Scientist: The target is a tetratricopeptide repeat protein from Eubacteriales.

Target sequence: MELNDKVYDEIKQRSARGNELADSEYYREALNEFKKALELLPQPVYKWEASTWLYASIGDMYFQLNDYSDSLDSFLQAQKCPDGLGNPFICVRIGECFFELGNIEKAKQYLMQAYMLEGEKIFLDADPKYLALILPLV

Starting minibinder sequence: MTFEDFTPHEQELIRLLLPLFGVTDEAEVERVAVEVMRRRGYDDGIPEELRQARGGPLLDFAPDNVEETVRDLRA

This is the structural model for those sequences.
């Protein structure tokens, strides 16, 4: 089952606008564009490859807004979508969200899985406290 | 499939991961690791297409998969 070309093109256009807004640090506005793009997907939403990176983009916007609860929920949805389970970026962000929410047990589990998939390099652009949490374990 | 189907490096990483789920006994670590793969359909070993994927067989050790496997084996 494939997306209509016009729907796919509109999703791409809204996502490009979302990325531009995020690059300029307009995170709330970027969030709105990504959500509008997600709404264009036919049900069931979780089956589309676009859903994976749209939920991840939404999660990243909530993360930038320090809304770690909604960020976590979005990244968990992304993980359920196509190719989301093995994506080390999604995995590391889930661990970071759990860290910020105070669930250190879950943070270690997800951060360790991200480390197993990608090694230290997935952590290089993030706050060093996340890698520091798991370094004694490796 | 047996635990020795994992490479030594994969075995090392699995032994670092599973204690985070309360699995510290070496025999249990091996049983859980094999069951994670078996539940994904890899009864006869690790196929080449999985070896070529990012993370290889470690892909299937997502926290939810591990947690469910541990829970079900201990039930």
């Amino acid at each position: 089952m494939e997306l209509n070309d016009k729907v796919y093109d509109e999703i791409k256009q809204r996502s490009a606008r979302g990325n531009e807004l995020a690059d300029s640090e307009y995170y709330r506005e970027a969030l709105n564009e990504f959500k509008k793009a997600l709404e264009l997907l036919p049900q069931p939403v979780y089956k589309w490859e676009a859903s994976t990176w749209l939920y991840a983009s939404i999660g990243d916007m909530y993360f930038q807004l320090n809304d770690y609860s909604d960020s976590l929920d979005s990244f968990l949805q992304a993980q359920k979508c196509p190719d989301g389970l093995g994506n080390p970026f999604i995995c590391v962000r889930i661990g970071e969200c759990f860290f910020e929410l105070g669930n250190i047990e879950k943070a270690k589990q997800y951060l360790m899985q991200a480390y197993m998939l990608e090694g230290e390099k997935i952590f290089l652009d993030a706050d060093p406290k996340y890698l520091a949490l798991i370094l004694p374990l490796v | 499939m047996t635990f020795e189907d994992f490479t030594p490096h994969e075995q090392e990483l699995i032994r670092l991961l599973l204690p985070l789920f309360g699995v510290t006994d070496e025999a249990e670590v091996e049983r859980v690791a094999v069951e994670v793969m078996r539940r994904r359909g890899y009864d006869d070993g690790i196929p080449e297409e999985l070896r070529q994927a990012r993370g290889g067989p470690l892909l299937d050790f997502a926290p939810d998969n591990v947690e469910e496997t541990v829970r079900d084996l201990r039930a």

Colleague: Every structure and binding outcome we discuss is a computational prediction, not a measurement.

Scientist: What does the binder change p.Ile14Asn do?

Colleague: Ile14, in helix 1, only grazes the target's Met116. The variant ranks worse than the start. Asn14 has no stable contact, and although binder Phe61 gains a backbone hydrogen bond to target Gln113, packing is lost at target Gln113, Leu137 and Val138. Isoleucine may help position its neighbours.

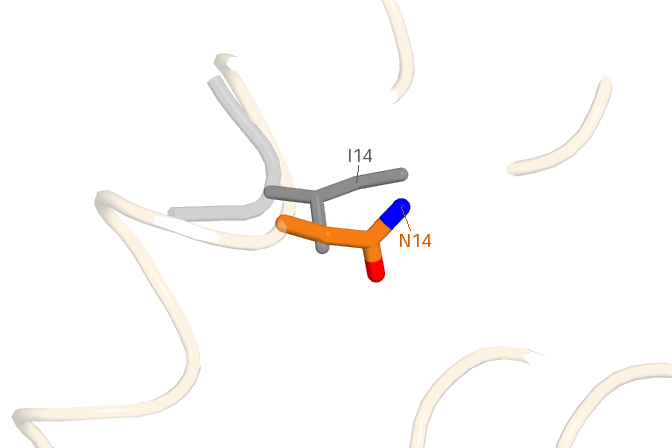
Close-up of p.Ile14Asn, old side chain gray and new orange, with no target residue (otherwise blue) near enough to draw. These views use one predicted model apiece and draw its polar contacts as dashes; the text goes by what most predictions agree on, which may be fewer bonds.

Scientist: What about p.Leu20Lys, in the same helix?

Colleague: Leu20 nestles against target Lys108, Gln109, Met112 and Leu137, with a backbone hydrogen bond to Gln109. The predicted effect is strongly negative. No reliable binding pose emerges, probably because a positive charge fits poorly among nonpolar side chains and beside Lys108.

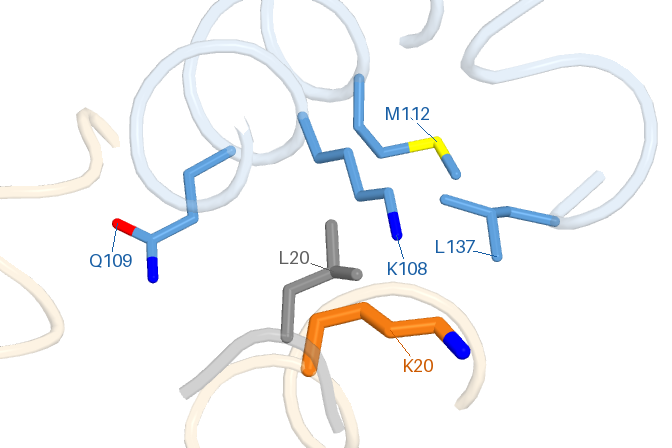
The p.Leu20Lys change with target Lys108, Gln109, Met112 and Leu137.

Scientist: And next door, p.Phe21Gln?

Colleague: Phe21 rests against target Gln109. This variant ranks worse. Gln21 keeps that contact, but binder Leu20 loses target Lys108 and Leu137, while binder Leu16 trades target Val138 for Met116. The ring may help seat this end of the helix.

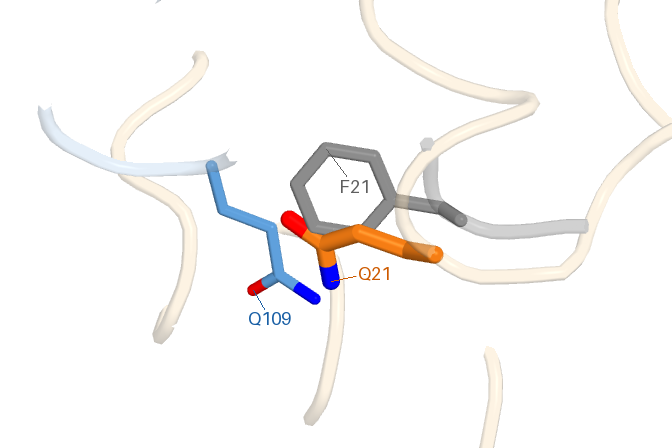
The p.Phe21Gln change beside target Gln109.

Scientist: How does p.Arg54Pro fare?

Colleague: Arg54, in a binder loop, touches target Pro88 and forms a salt bridge with target Glu118. The ranking is essentially unchanged. Pro54 makes no lasting contact, which suggests that the arginine's interactions contribute little overall.

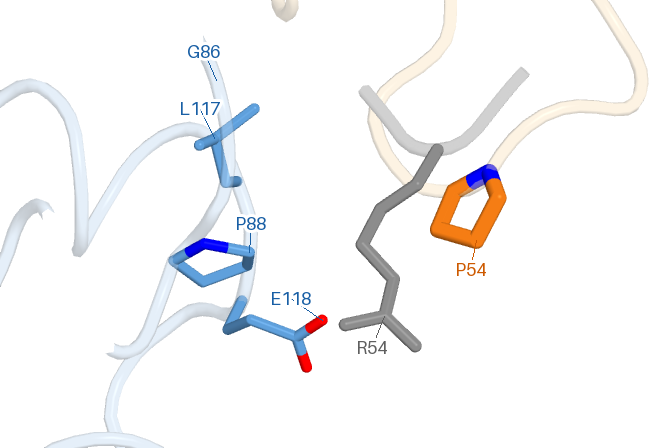
The p.Arg54Pro change with target Gly86, Pro88, Leu117 and Glu118.

Scientist: What happens with p.Leu20Ser?

Colleague: This removes the leucine lying against target Lys108, Gln109, Met112 and Leu137. It ranks far worse, and the binder cannot be placed with confidence. Serine is probably too small and polar to cover that patch.

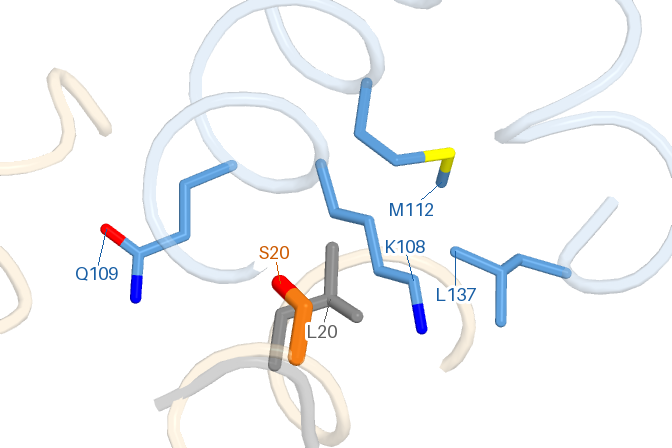
The p.Leu20Ser change with target Lys108, Gln109, Met112 and Leu137.

Scientist: And p.Phe21Asn?

Colleague: Replacing the ring next to target Gln109 this way has a large negative predicted effect. Asn21 holds no steady contact, and the pose shifts. Binder Leu13 and Leu17 leave target Met116, with Leu13 moving to target Met112. Binder Leu16 moves from target Val138 to Gln109, and binder His9 hydrogen bonds to the backbone of target Leu137. A short polar side chain seems unable to keep helix 1 in place.

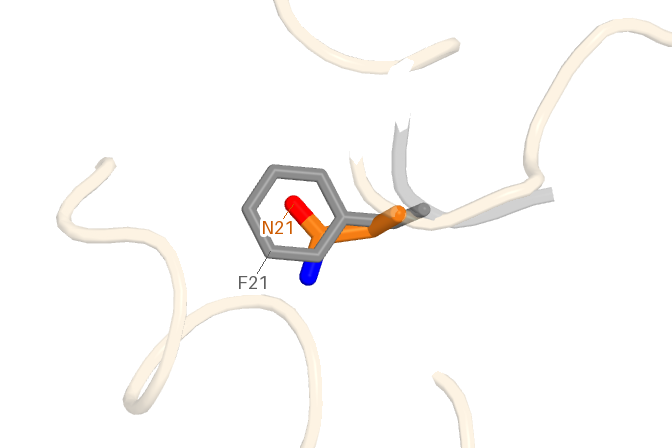
The p.Phe21Asn change, with the old binder laid onto the new pose and no target residue near enough to draw.

Scientist: What does p.Asp64Val do in helix 5?

Colleague: Asp64 hydrogen bonds to target Tyr110. The variant ranks far worse and has no dependable pose. Valine's side chain cannot accept that bond, and its branching may also disturb the helix.

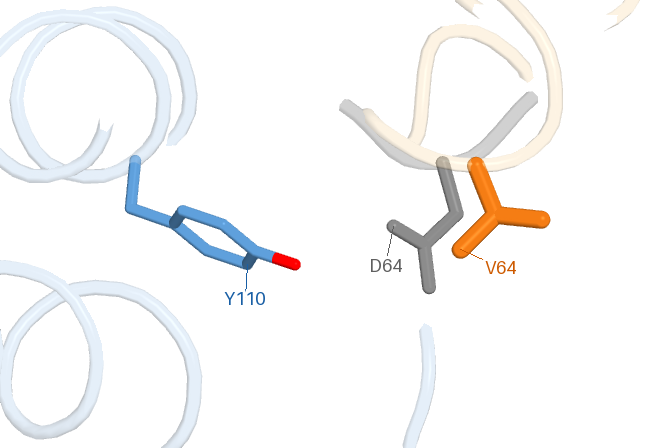
The p.Asp64Val change near target Tyr110, with the variant laid onto the earlier design's pose.

Scientist: How about p.Phe21Leu?

Colleague: Again the starting point is phenylalanine against target Gln109. The predicted effect is negative. Leu21 still touches Gln109, and binder Leu16 even adds target Met112, so the contacts don't explain the result. Taken with glutamine and asparagine, it suggests that the ring's size or flat shape matters beyond being nonpolar.

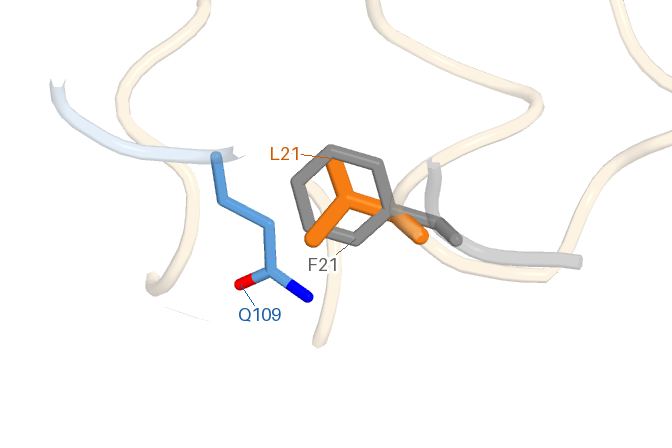
The p.Phe21Leu change beside target Gln109.

Scientist: And p.Leu20Thr?

Colleague: Threonine replaces the leucine that meets target Lys108, Gln109, Met112 and Leu137. The result ranks far worse, with no trustworthy pose. Despite its methyl group, threonine likely lacks leucine's reach, and it brings a hydroxyl to a greasy surface.

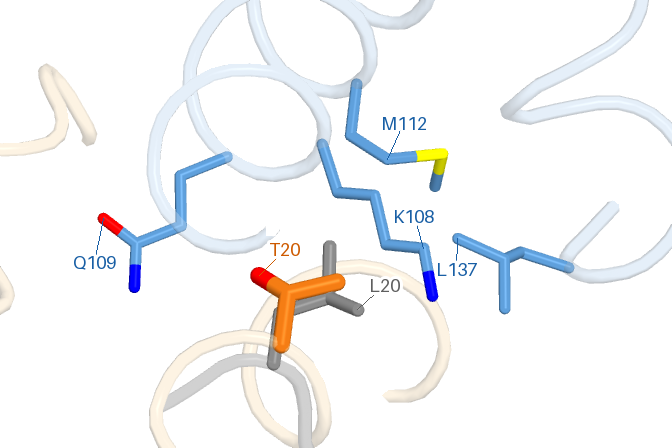
The p.Leu20Thr change with target Lys108, Gln109, Met112 and Leu137.

Scientist: What about p.Leu59Ile, in helix 4?

Colleague: Leu59 lies against Gly86 in a target loop. This variant ranks better than the start and becomes the current lead. Ile59 keeps the Gly86 contact, while binder Arg54 loses target Pro88. Those contacts offer no clear explanation, though isoleucine's shape may fit better against the backbone that glycine leaves exposed.

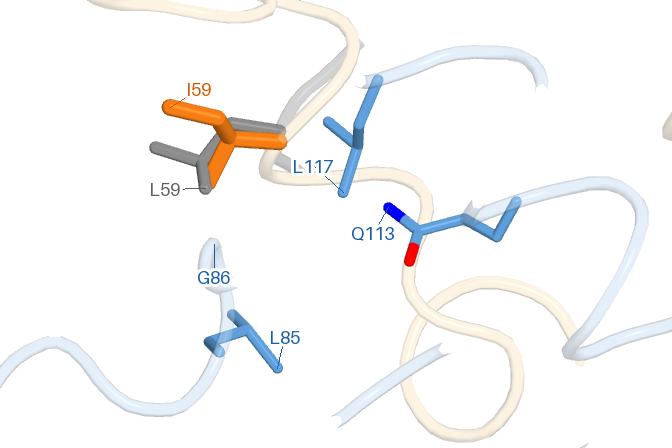
The p.Leu59Ile change with target Leu85, Gly86, Gln113 and Leu117.

Scientist: With Ile59 in place, what does p.Leu17Tyr do?

Colleague: Leu17, in helix 1, contacts target Met112 and Met116. The predicted effect is positive, so Tyr17 joins Ile59 in the current lead. It keeps both methionines and also reaches target Gln109 and Gln113, while binder Arg54 gains packing against target Glu118. Aromatic rings pair well with methionine, and the larger side chain probably covers more of this target helix.

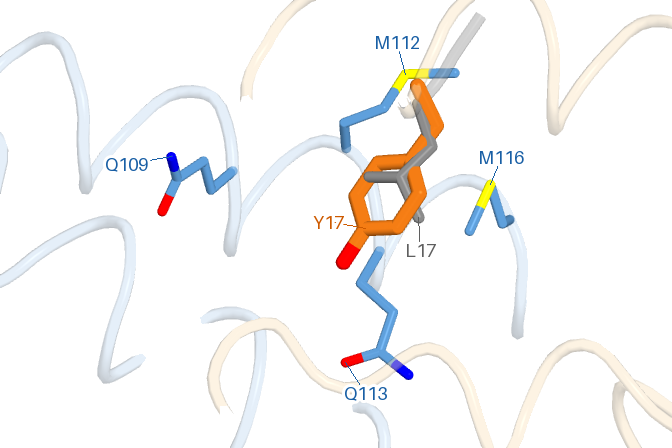
The p.Leu17Tyr change with target Gln109, Met112, Gln113 and Met116.

Scientist: How does p.Leu20His compare?

Colleague: Leu20 still sits among target Lys108, Gln109, Met112 and Leu137. The variant ranks far worse than the current lead. His20 retains the backbone hydrogen bond to Gln109 and touches Met112 and Leu137, but no longer packs against Lys108 or Gln109. A flat, polar ring seems a poor substitute for leucine's branched hydrocarbon.

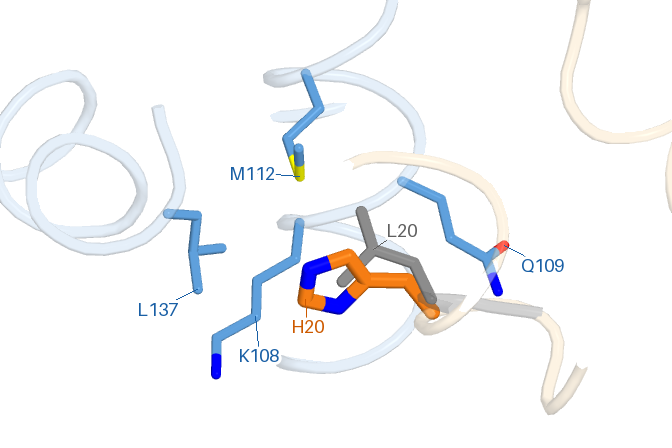
The p.Leu20His change with target Lys108, Gln109, Met112 and Leu137.

Scientist: And p.Arg54Asn?

Colleague: Here Arg54 both leans on target Glu118 and forms a salt bridge with it. The predicted effect is about neutral, and the current lead keeps arginine. Asn54 only brushes target Pro88 and Leu117. As with proline, the bridge looks dispensable, perhaps because water competes for those charges.

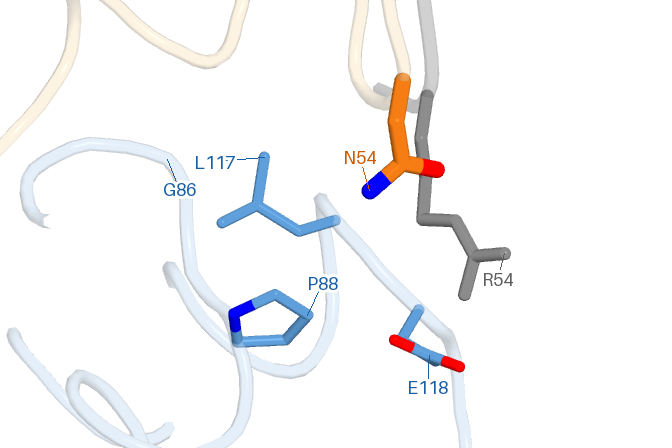
The p.Arg54Asn change with target Gly86, Pro88, Leu117 and Glu118.

Scientist: What happens with p.Glu67Arg?

Colleague: Glu67, in helix 5, forms a salt bridge with target Lys106. Reversing the charge has a strongly negative predicted effect. The binder adopts a different pose, in which Arg67 just skims target Gly86. Repulsion from Lys106 is a plausible cause.

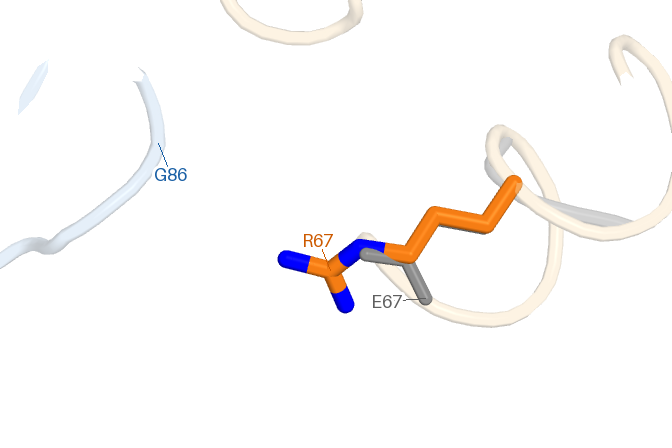
The p.Glu67Arg change near target Gly86, with the old binder laid onto the new pose.

Scientist: What about p.Ala62Val?

Colleague: Ala62, in a binder loop, touches target Leu85. This one ranks far worse. Val62 still meets Leu85, but packing is lost between binder Leu16 and target Val138, and between binder Arg54 and target Glu118. A branched aliphatic side chain may sit awkwardly here and nudge the rest of the interface.

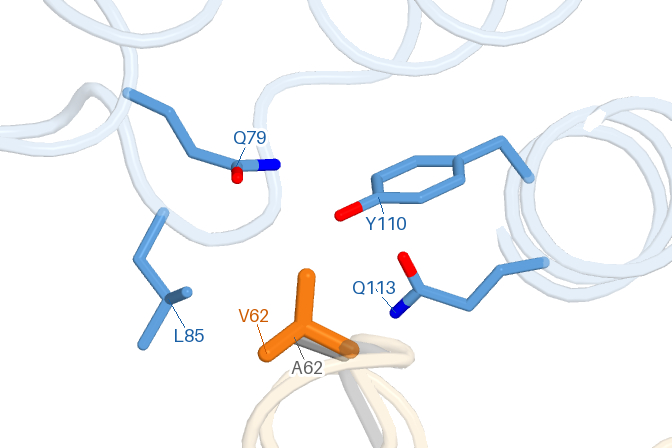
The p.Ala62Val change with target Gln79, Leu85, Tyr110 and Gln113.

Scientist: And its neighbour, p.Pro63Gln?

Colleague: Pro63, at the start of helix 5, sits against target Gln109 and Tyr110. The predicted effect is large and negative. Gln63 touches the same residues, so the contacts leave this unexplained. Proline's rigid ring may set the local backbone shape in a way that flexible glutamine cannot.

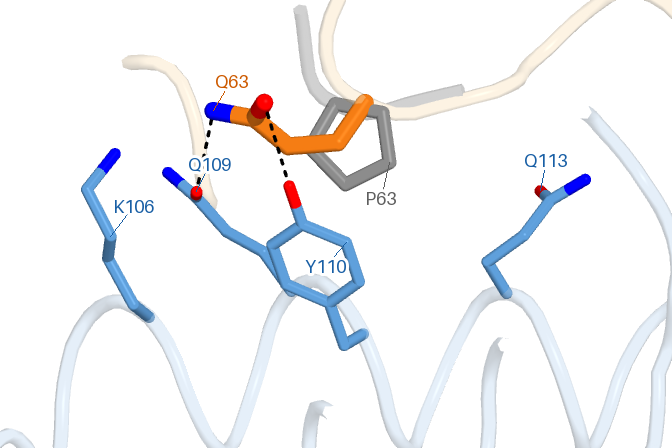
The p.Pro63Gln change with target Lys106, Gln109, Tyr110 and Gln113.

Scientist: How does p.Tyr17Leu/p.Phe61Leu fare?

Colleague: Tyr17 spans target Gln109, Met112, Gln113 and Met116, while Phe61, in helix 4, lightly touches Gln113 and Met116. The pair ranks worse. Leu17 keeps only the methionines, Leu61 grazes Gln113, and binder Ile59 gains target Leu85. Losing tyrosine probably contributes, given its earlier benefit alone, but the share due to position 61 is unknown.

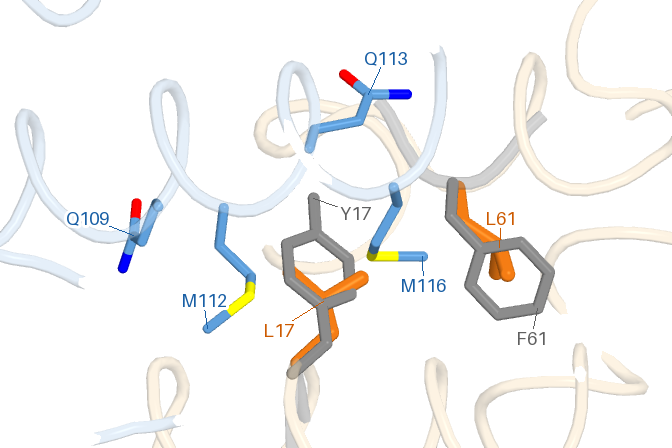
The p.Tyr17Leu/p.Phe61Leu changes with target Gln109, Met112, Gln113 and Met116.

Scientist: And p.Gly55Tyr/p.Ala62Tyr?

Colleague: Both are binder loop positions: Gly55 scarcely reaches target Leu117, and Ala62 contacts target Leu85. The variant ranks better, and both changes enter the current lead. Tyr55 lies against target Pro88, Leu117 and Glu118 and hydrogen bonds to Glu118, which binder Arg54 stops packing against. Tyr62 keeps Leu85. The ring and hydroxyl of Tyr55 plausibly suit that partly nonpolar, partly charged patch, but neither change can be credited alone.

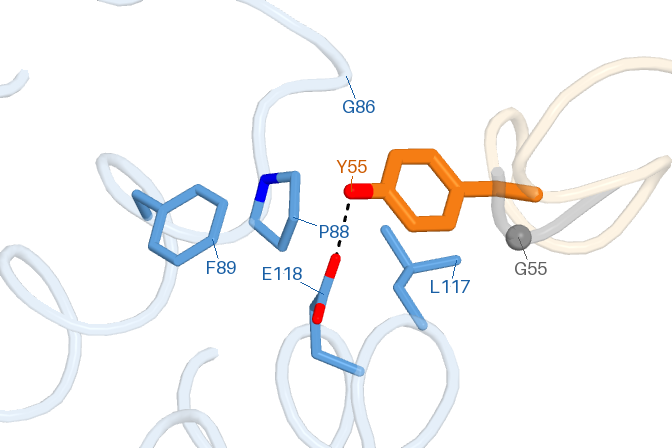
The p.Gly55Tyr change with target Gly86, Pro88, Phe89, Leu117 and Glu118.

Scientist: From there, what does p.Tyr62Leu do?

Colleague: Tyr62 rests on target Leu85. The predicted effect is strongly negative, and no convincing pose remains. Size alone seems an unlikely reason, since both alanine and tyrosine are accommodated. Together with valine, this points to a poor fit for branched aliphatic side chains, without showing that tyrosine beats alanine.

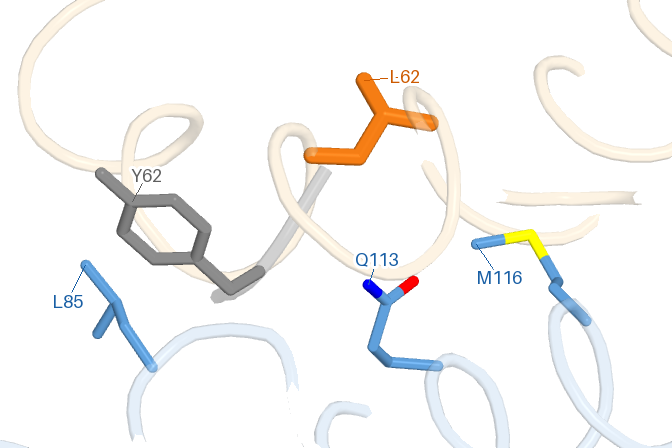
The p.Tyr62Leu change with target Leu85, Gln113 and Met116, the variant laid onto the earlier design's pose.

Scientist: Which design ranks best overall?

Colleague: The one carrying p.Leu17Tyr/p.Gly55Tyr/p.Leu59Ile/p.Ala62Tyr. It ranks far better than the start, and its interface is predicted with confidence.

Final sequence: MTFEDFTPHEQELIRLYLPLFGVTDEAEVERVAVEVMRRRGYDDGIPEELRQARYGPLIDFYPDNVEETVRDLRA

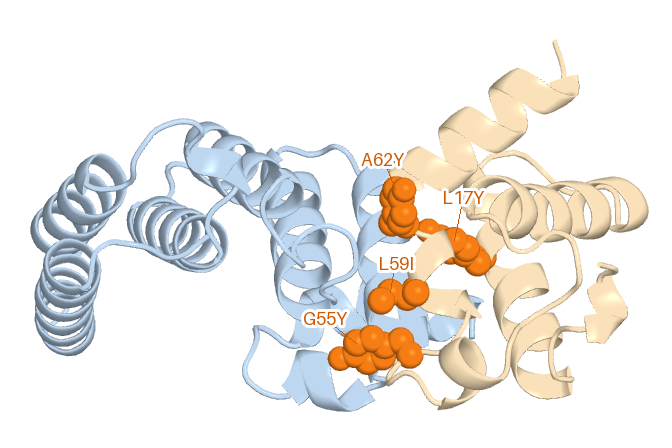
The whole final complex, target pale blue and binder pale orange, with side chains that differ from the start as orange spheres.

Scientist: So what does this target want from a binder?

Colleague: The predictions favor broad nonpolar and aromatic coverage of the target helix bearing Gln109, Met112, Gln113 and Met116. On binder helix 1, that means leucine at 20, phenylalanine at 21 and tyrosine rather than leucine at 17, flanked by Leu13 on target Met116 and Leu16 on target Val138.

Further along the binder, they favor isoleucine at 59 against target Gly86, and tyrosines at 55 and 62, supported as a pair, against the target's Pro88, Leu117 and Glu118 patch and its Leu85, respectively. Binder Leu58 adds a backbone hydrogen bond to target Gln113. In helix 5, they favor proline at 63 and an acidic residue at 67 facing target Lys106. Aspartate is preferred to valine at 64, although its hydrogen bond to target Tyr110 is not among the final design's contacts.

Binder position 54 looks tolerant despite its salt bridge. What the predictions advise against is a polar or charged residue at 20, a smaller nonaromatic one at 21, valine or leucine at 62, glutamine at 63 and a positive charge at 67.